The target is a phosphatidylethanolamine-binding protein, a member of a family known for a small surface pocket that accepts anionic groups. Its site here is made mostly of loops, including residues 51–54 and 92–105, beside the strand residues W57, H59 and H108.

Target sequence: MPLTLSTTAFASGQPIPAKYSCRGQDVSPHLAWTDPPVATLSFALIMDDPDAPVGTWVHWVLFNIPASTRSLNEGVPTNAALADGSLQGITSARSHGYHGPCPPSGTHRYFFKLYALDSMLALSDNADKNQLLKGMEGHILAQSELMGTFSK

The starting design is a helical minibinder of 93 residues: EDDAAEFIKDFKEGVFYSDEEWEEIMDKVMENRDAAFYFYDVIKEIIKKGGRKGRSEFLKNKLIRILKRAARRAKSERFRKIYERMIKELESI

This is the structural model for those sequences.
């Protein structure tokens, strides 16, 4: 049974509501996932946009999510350290936590990428996407992605 | 508005902007929350690659002005503080 990431905020491949963007409240959407591999010890989540003018724009870096977690409520706080022990790394906006779609032109694709890992990661909250990916090498048990769009 | 993405792409490809064009960038483009970061990233790569010191100082000063405009126009205190921190980092160079 594959790890599957979903949301109540939008249908897969469909527009992300403005609530979750720079034109609205700029809060993270609800996310949930099903049946991770039994050996899962933590999750990581990366949200990014490959369509930005400067290349891939990283909107959210989240890791060390507890193995028992199956959902993230809308509006995850933007602190580097979360109450459940999760850590948030550095985004392309040089900050911790989620910031929503804000394309300067056109329609961009926003990918939420969830990883089930067989380890907690020995990374600090200064980790960016690339450092997180490197820390996950050899530990990924499963992964899933969810895509939504947003237009200027 | 489409100008934001086009200005960033042209700048990345080495297009020179006059003082008047920089004012247009500041007036039209900096309404987008992320545009200041795009210019920051491109300018940092140009400076990192080296070149004439006069060009690096000129671009750093333009970036500081972009960030100051972004901070004044910021709709969120969170992003205003981020821009202000970036300004301080640049001024320490």
């Amino acid at each position: 049974m594959p790890l599957t990431l979903s949301t109540t905020a939008f249908a897969s491949g469909q527009p992300i509501p403005a609530k979750y963007s720079c034109r609205g409240q700029d809060v993270s959407p609800h996310l949930a996932w099903t049946d991770p591999p039994v050996a899962t010890l933590s999750f990581a989540l990366i949200m990014d946009d490959p369509d930005a003018p400067v290349g891939t724009w990283v909107h959210w870096v989240l890791f060390n999510i507890p193995a028992s977690t199956r959902s993230l409520n809308e509006g995850v706080p933007t602190n580097a350290a979360l109450a459940d022990g999760s850590l948030q790394g550095i985004t392309s906006a040089r900050s911790h936590g989620y910031h929503g779609p804000c394309p300067p032109s056109g329609t961009h694709r926003y990918f939420f990428k969830l990883y089930a890992l067989d380890s907690m990661l020995a990374l600090s909250d200064n980790a960016d996407k690339n450092q997180l990916l490197k820390g996950m090498e050899g530990h990924i048990l499963a992964q899933s992605e969810l895509m939504g769009t947003f237009s200027k | 508005e489409d100008d934001a993405a086009e200005f960033i792409k042209d700048f990345k490809e080495g297009v020179f902007y006059s003082d008047e064009e920089w004012e247009e960038i500041m007036d039209k483009v900096m309404e987008n929350r992320d545009a200041a970061f795009y210019f920051y990233d491109v300018i940092k790569e140009i400076i990192k690659k080296g070149g004439r010191k006069g060009r690096s100082e000129f671009l750093k000063n333009k970036l500081i002005r972009i960030l100051k405009r972004a901070a004044r126009r910021a709709k969120s205190e969170r992003f205003r503080k981020i821009y202000e921190r970036m300004i301080k980092e640049l001024e320490s160079i």

All structures are computed, and every verdict on binding is a prediction from the modeled interface, not a measurement. Each mutant is built from and compared with the reference, the best design so far.

## Mutant 1: D2G/Y38M/I82R

Binder Y38, in helix 3, lies against target P53, V54, W57 and P104. I82, in helix 5, touches target S95, while D2 only grazes the target. Predicted binding is weaker. M38 keeps the tyrosine's partners. R82 hydrogen-bonds to the backbone of target A93 but brings positive charge near target R94, a plausible cost.

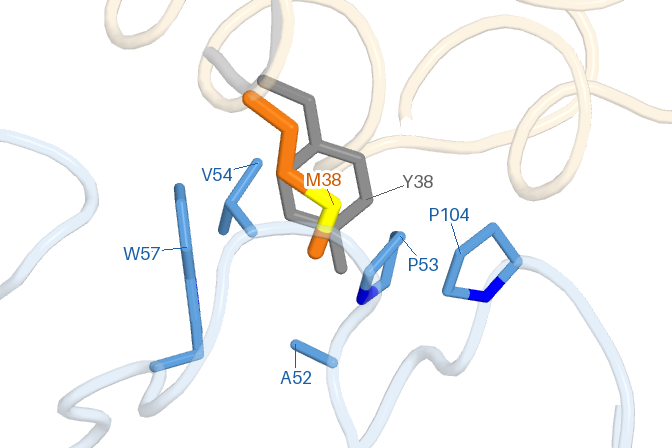
Y38M beside target P53, V54, W57 and P104, with the old side chain gray, the new one orange and target residues blue. Only one of the repeated predictions is pictured each time, with dashes for its possible hydrogen bonds; some don't hold up in repeat predictions, and the text doesn't count them.

## Mutant 2: R33T/Y38L/F79L

Binder R33, in helix 3, forms a salt bridge with target D26, hydrogen-bonds to the G100 backbone and lies along C22, H99 and C102. Binder F79, in helix 5, touches target A93 and H99, and Y38 covers the nonpolar patch. The calculation strongly disfavors this mutant and finds no reliable placement for it. Threonine lacks arginine's reach and charge, though either leucine could also contribute.

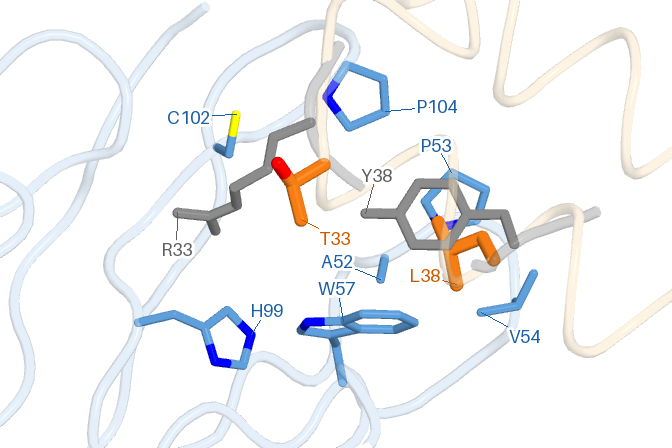
Y38L and R33T, laid onto the reference pose, near target P53, W57, H99, C102 and P104.

## Mutant 3: A5K/I82F

Binder A5, in helix 1, brushes target P53, P104 and S105, and I82 rests on target S95. The result is a large predicted loss. The docking becomes uncertain, so no contacts explain it, although both larger side chains may be hard to accommodate.

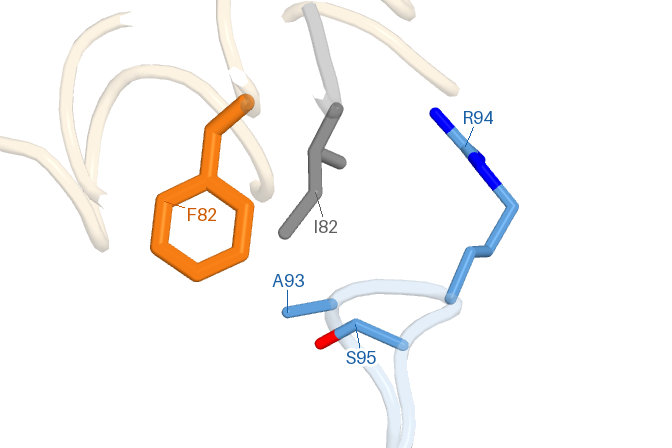
I82F near target A93, R94 and S95.

## Mutant 4: E1D/N32D/Y38W

Binder E1 makes a backbone hydrogen bond with target K152. Loop residue N32 bonds to the target C102 backbone and touches P104, which binder Y38 also contacts. These swaps are expected to hurt. W38 retains the tyrosine's partners, but both hydrogen bonds disappear. Unlike asparagine, aspartate cannot donate a side-chain hydrogen bond, which may explain the missing link to target C102.

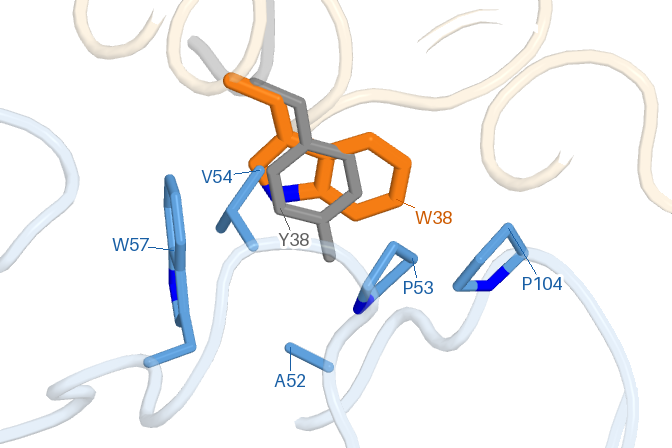
Y38W among target P53, V54, W57 and P104.

## Mutant 5: E1W/D34Y/F79L

Binder E1 bonds to target K152, D34 in helix 3 touches target W57, and F79 meets target A93 and H99. Predicted binding is much weaker. W1 touches target P104, and Y34 reaches deep to hydrogen-bond with target H59 and Y110. However, L79 loses its hold, and binder R33 gives up target H99 and G100. The new contacts may come at the expense of more useful ones.

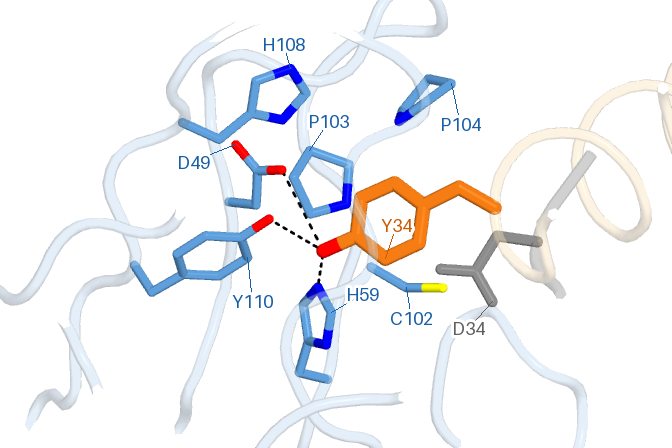
D34Y near target H59, C102, P103, P104 and Y110.

## Mutant 6: A5D/A74S/F79Y

Binder A5 sits lightly against the target's P104–S105 loop, A74 makes no lasting contact, and F79 touches target A93 and H99. The calculation favors this mutant, which becomes the reference. D5 hydrogen-bonds to target S105 and H108, and binder A4 and I8 settle onto target P104. Y79 bonds to target D26 and H99, while S74 stays clear. Added polar anchors probably help, though the swaps cannot be credited separately.

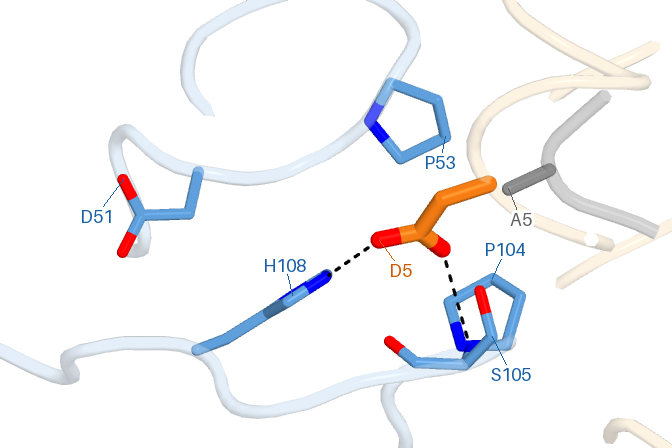
A5D beside target P53, P104, S105 and H108.

## Mutant 7: D5I/N32M

Binder D5 bonds to target S105 and H108, and N32 to the backbone of target C102 and P103. The outcome is a predicted loss. I5 and M32 still touch the target's prolines, but all those hydrogen bonds vanish. Nonpolar contact seems a poor substitute along this loop.

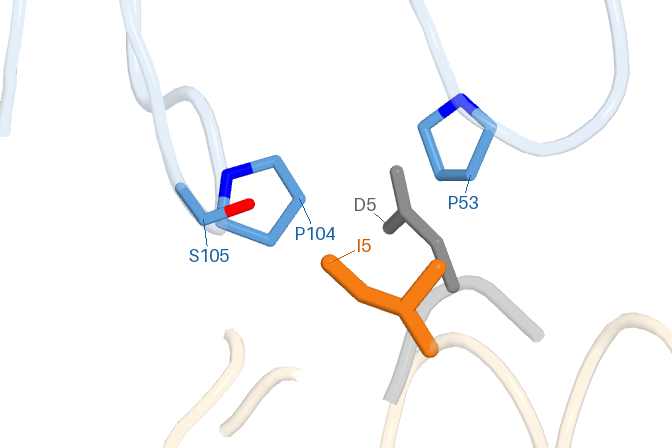
D5I, with the old binder laid onto the new pose, near target P53, P104 and S105.

## Mutant 8: Y38M/D41N

Binder Y38 covers target P53, V54, W57 and P104, and D41, a helical turn away, touches W57. Predicted binding is stronger, and both swaps are carried forward. M38 preserves the nonpolar contacts. N41 stays against target W57 and adds hydrogen bonds to the S92 backbone and R94. Its amide, both donor and acceptor, is a likely help. Y38M also appeared in mutant 1, so its own effect is unresolved.

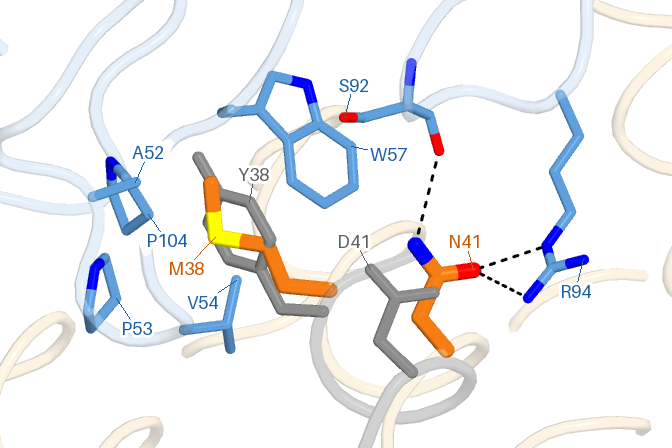
Y38M and D41N near target P53, V54, W57, S92, R94 and P104.

## Mutant 9: D2G/Y40H/I82R

Binder D2 skims target S105, Y40 in helix 3 lies against target R94, and I82 touches target S95. This combination is disfavored by the calculation. Neither G2 nor H40 keeps a stable contact. R82 again bonds to the target A93 backbone while approaching R94, so repulsion may compound the loss of tyrosine packing.

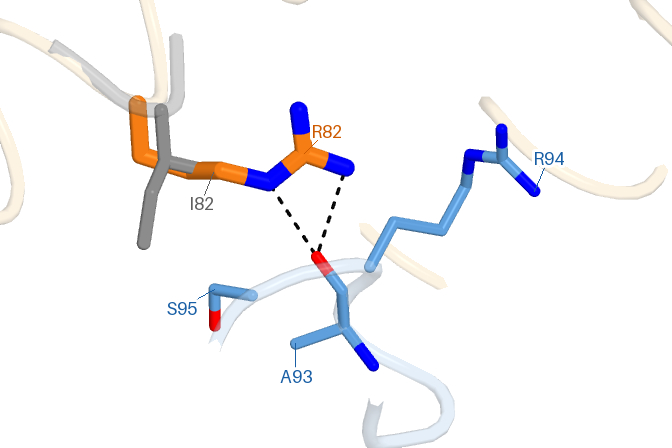
I82R near target A93, R94 and S95.

## Mutant 10: D2G/A4V/I82R

Binder A4, in helix 1, rests on target P104, with D2 near target S105 and I82 against S95. The swaps are expected to hurt considerably. V4 keeps its proline contact, R82 presses against target R94, and binder R78 loses a bond to the target G97 backbone. Charge repulsion again fits, but D2G accompanies I82R in all three mutants, so neither is isolated.

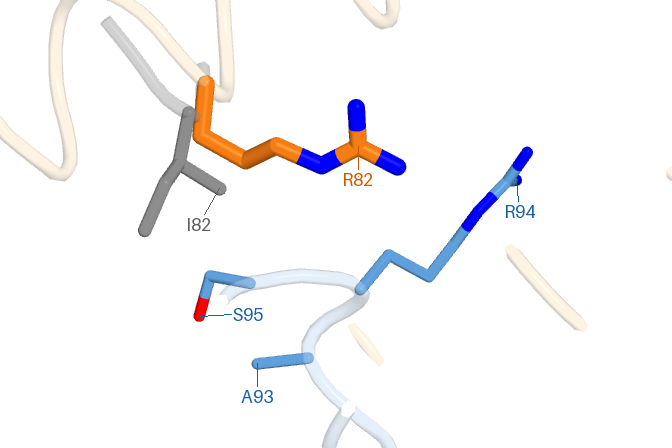
I82R beside target A93, R94 and S95.

## Mutant 11: D3T/I8T/K9V

In helix 1, binder I8 lies against target P53 and P104, and K9 brushes P53. Binder D3 grazes target S105. A large predicted loss follows. T3 touches target S105, but T8 only skims P53, V9 detaches, and binder A4 and D5 shed contacts. Smaller, more polar threonine probably covers the prolines less well than isoleucine.

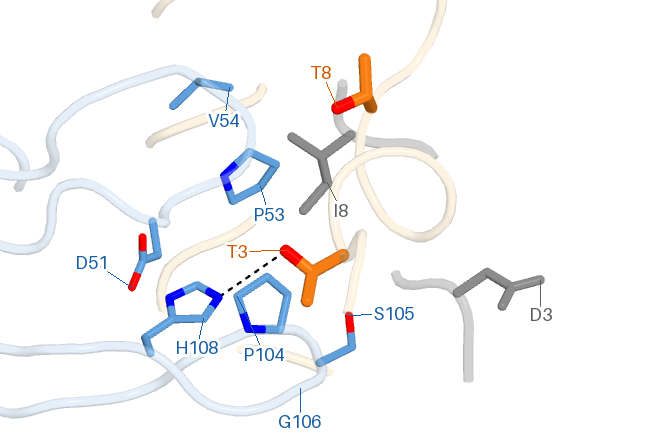
I8T and D3T near target P53, V54, P104 and S105.

## Mutant 12: D34Y/Y79E/R85V

Binder D34 touches target C102, Y79 hydrogen-bonds to target D26, and R85 in helix 5 bonds to the target R94 backbone. Predicted binding is far weaker, and the model cannot settle on an arrangement. Glutamate could repel target D26, valine cannot replace arginine's side-chain bond, and Y34 adds bulk. Any of these might contribute.

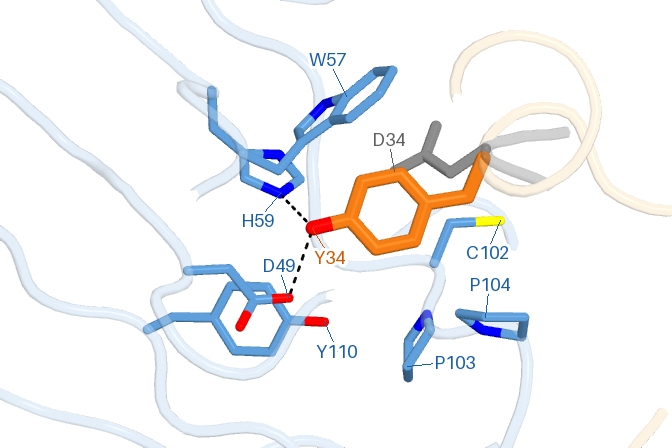
D34Y near target W57, H59, C102, P104 and Y110.

## Mutant 13: D2H/A35T/M86L

Binder A35, in helix 3, sits against target P104. D2 and M86 make only glancing contact with target S105 and A93, respectively. The calculation disfavors the mutant. L86 reaches target R94, but H2 and T35 lose touch, and binder D5 loses backbone-mediated bonds with target S105. Branched threonine may disturb the close fit around that loop.

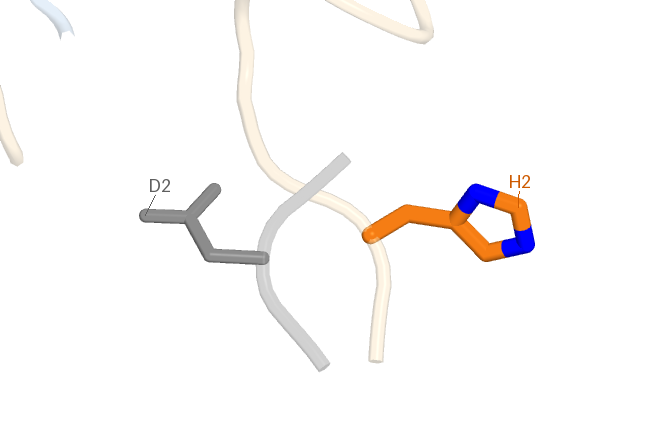
D2H, with the old binder laid onto the new pose and no target residue close enough to draw.

## Mutant 14: R78G/R85Y

Binder R78, in helix 5, touches target T78 and hydrogen-bonds to the backbone of H96, G97 and Y98. Binder R85 bonds to the target R94 backbone. The predicted loss is large. Neither replacement stays in contact. Arginine's long reach and multiple donors probably suit these exposed carbonyls, and glycine may also loosen the helix.

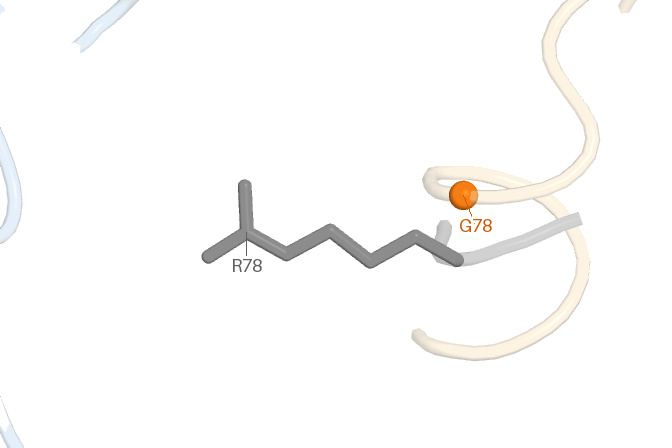
R78G, with the old binder laid onto the new pose and no target residue near enough to show.

## Mutant 15: A4V/E57Q

Binder A4 touches target P104, while binder E57, in helix 4, has no persistent target contact. Predicted binding is weaker. V4 keeps that contact and gains a backbone bond with target S105, and Q57 remains uninvolved. Binder D5 loses a bond to target S105, perhaps because valine shifts the helix, but the contacts give no clear explanation.

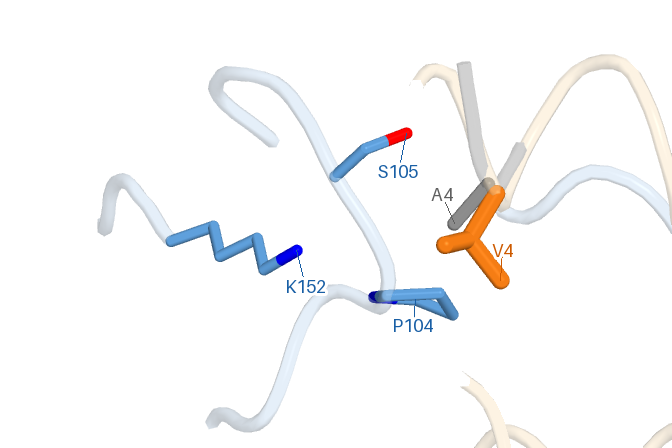
A4V near target P104, S105 and K152.

## Mutant 16: K44L/I46T

Both positions lie in helix 3, where binder K44 is near the like charge of target R94 and I46 does not engage the target. The pair is expected to hurt substantially. L44 merely brushes target R94, T46 makes no contact, and binder A4 and D5 lose contacts with target P104 and S105. Removing a repulsion is not enough here, possibly because I46T disturbs the binder's own packing.

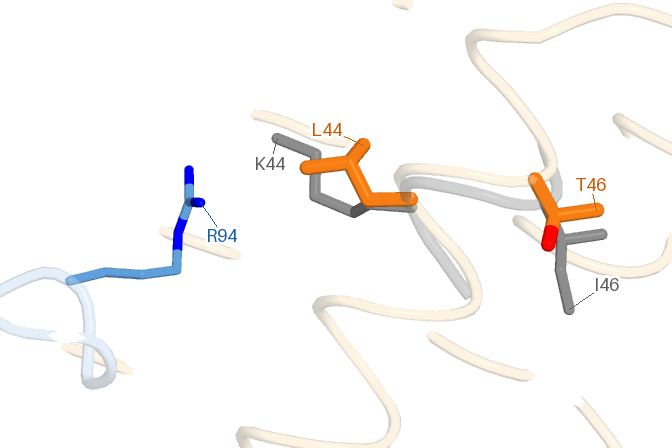
K44L and I46T with target R94.

## What the target wants

The best design is mutant 8, which carries A5D/Y38M/D41N/A74S/F79Y and has a confidently modeled interface. Its predicted binding is much stronger than that of the starting design.

Final sequence: EDDADEFIKDFKEGVFYSDEEWEEIMDKVMENRDAAFMFYNVIKEIIKKGGRKGRSEFLKNKLIRILKRAARRSKSERYRKIYERMIKELESI

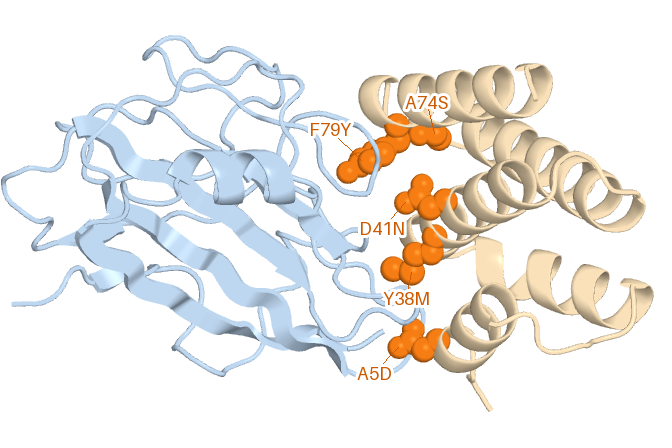
The whole final complex, with the target pale blue, the binder pale orange and side chains that differ from the start as orange spheres.

The predictions favor nonpolar packing surrounded by hydrogen bonds, although no swap was tried alone. Binder I8, F37 and M38 cover the patch formed by target P53, V54, W57 and P104, with small alanines at binder positions 4 and 35 fitting against P104. The target's C102–H108 stretch suits polar partners, namely aspartate at binder position 5 and asparagine at 32.

Target D26 pairs with binder R33 and the hydroxyl of Y79. The target loop from S92 to Y98 takes hydrogen bonds from an amide at binder position 41 and arginines at 78 and 85, with packing from binder Y40 and I82.

The calculations disfavor mutants that strip these polar anchors, shrink binder I8, enlarge positions 4, 34 or 35, or place arginine at 82 beside target R94. They favor new contacts that leave the main anchors in place.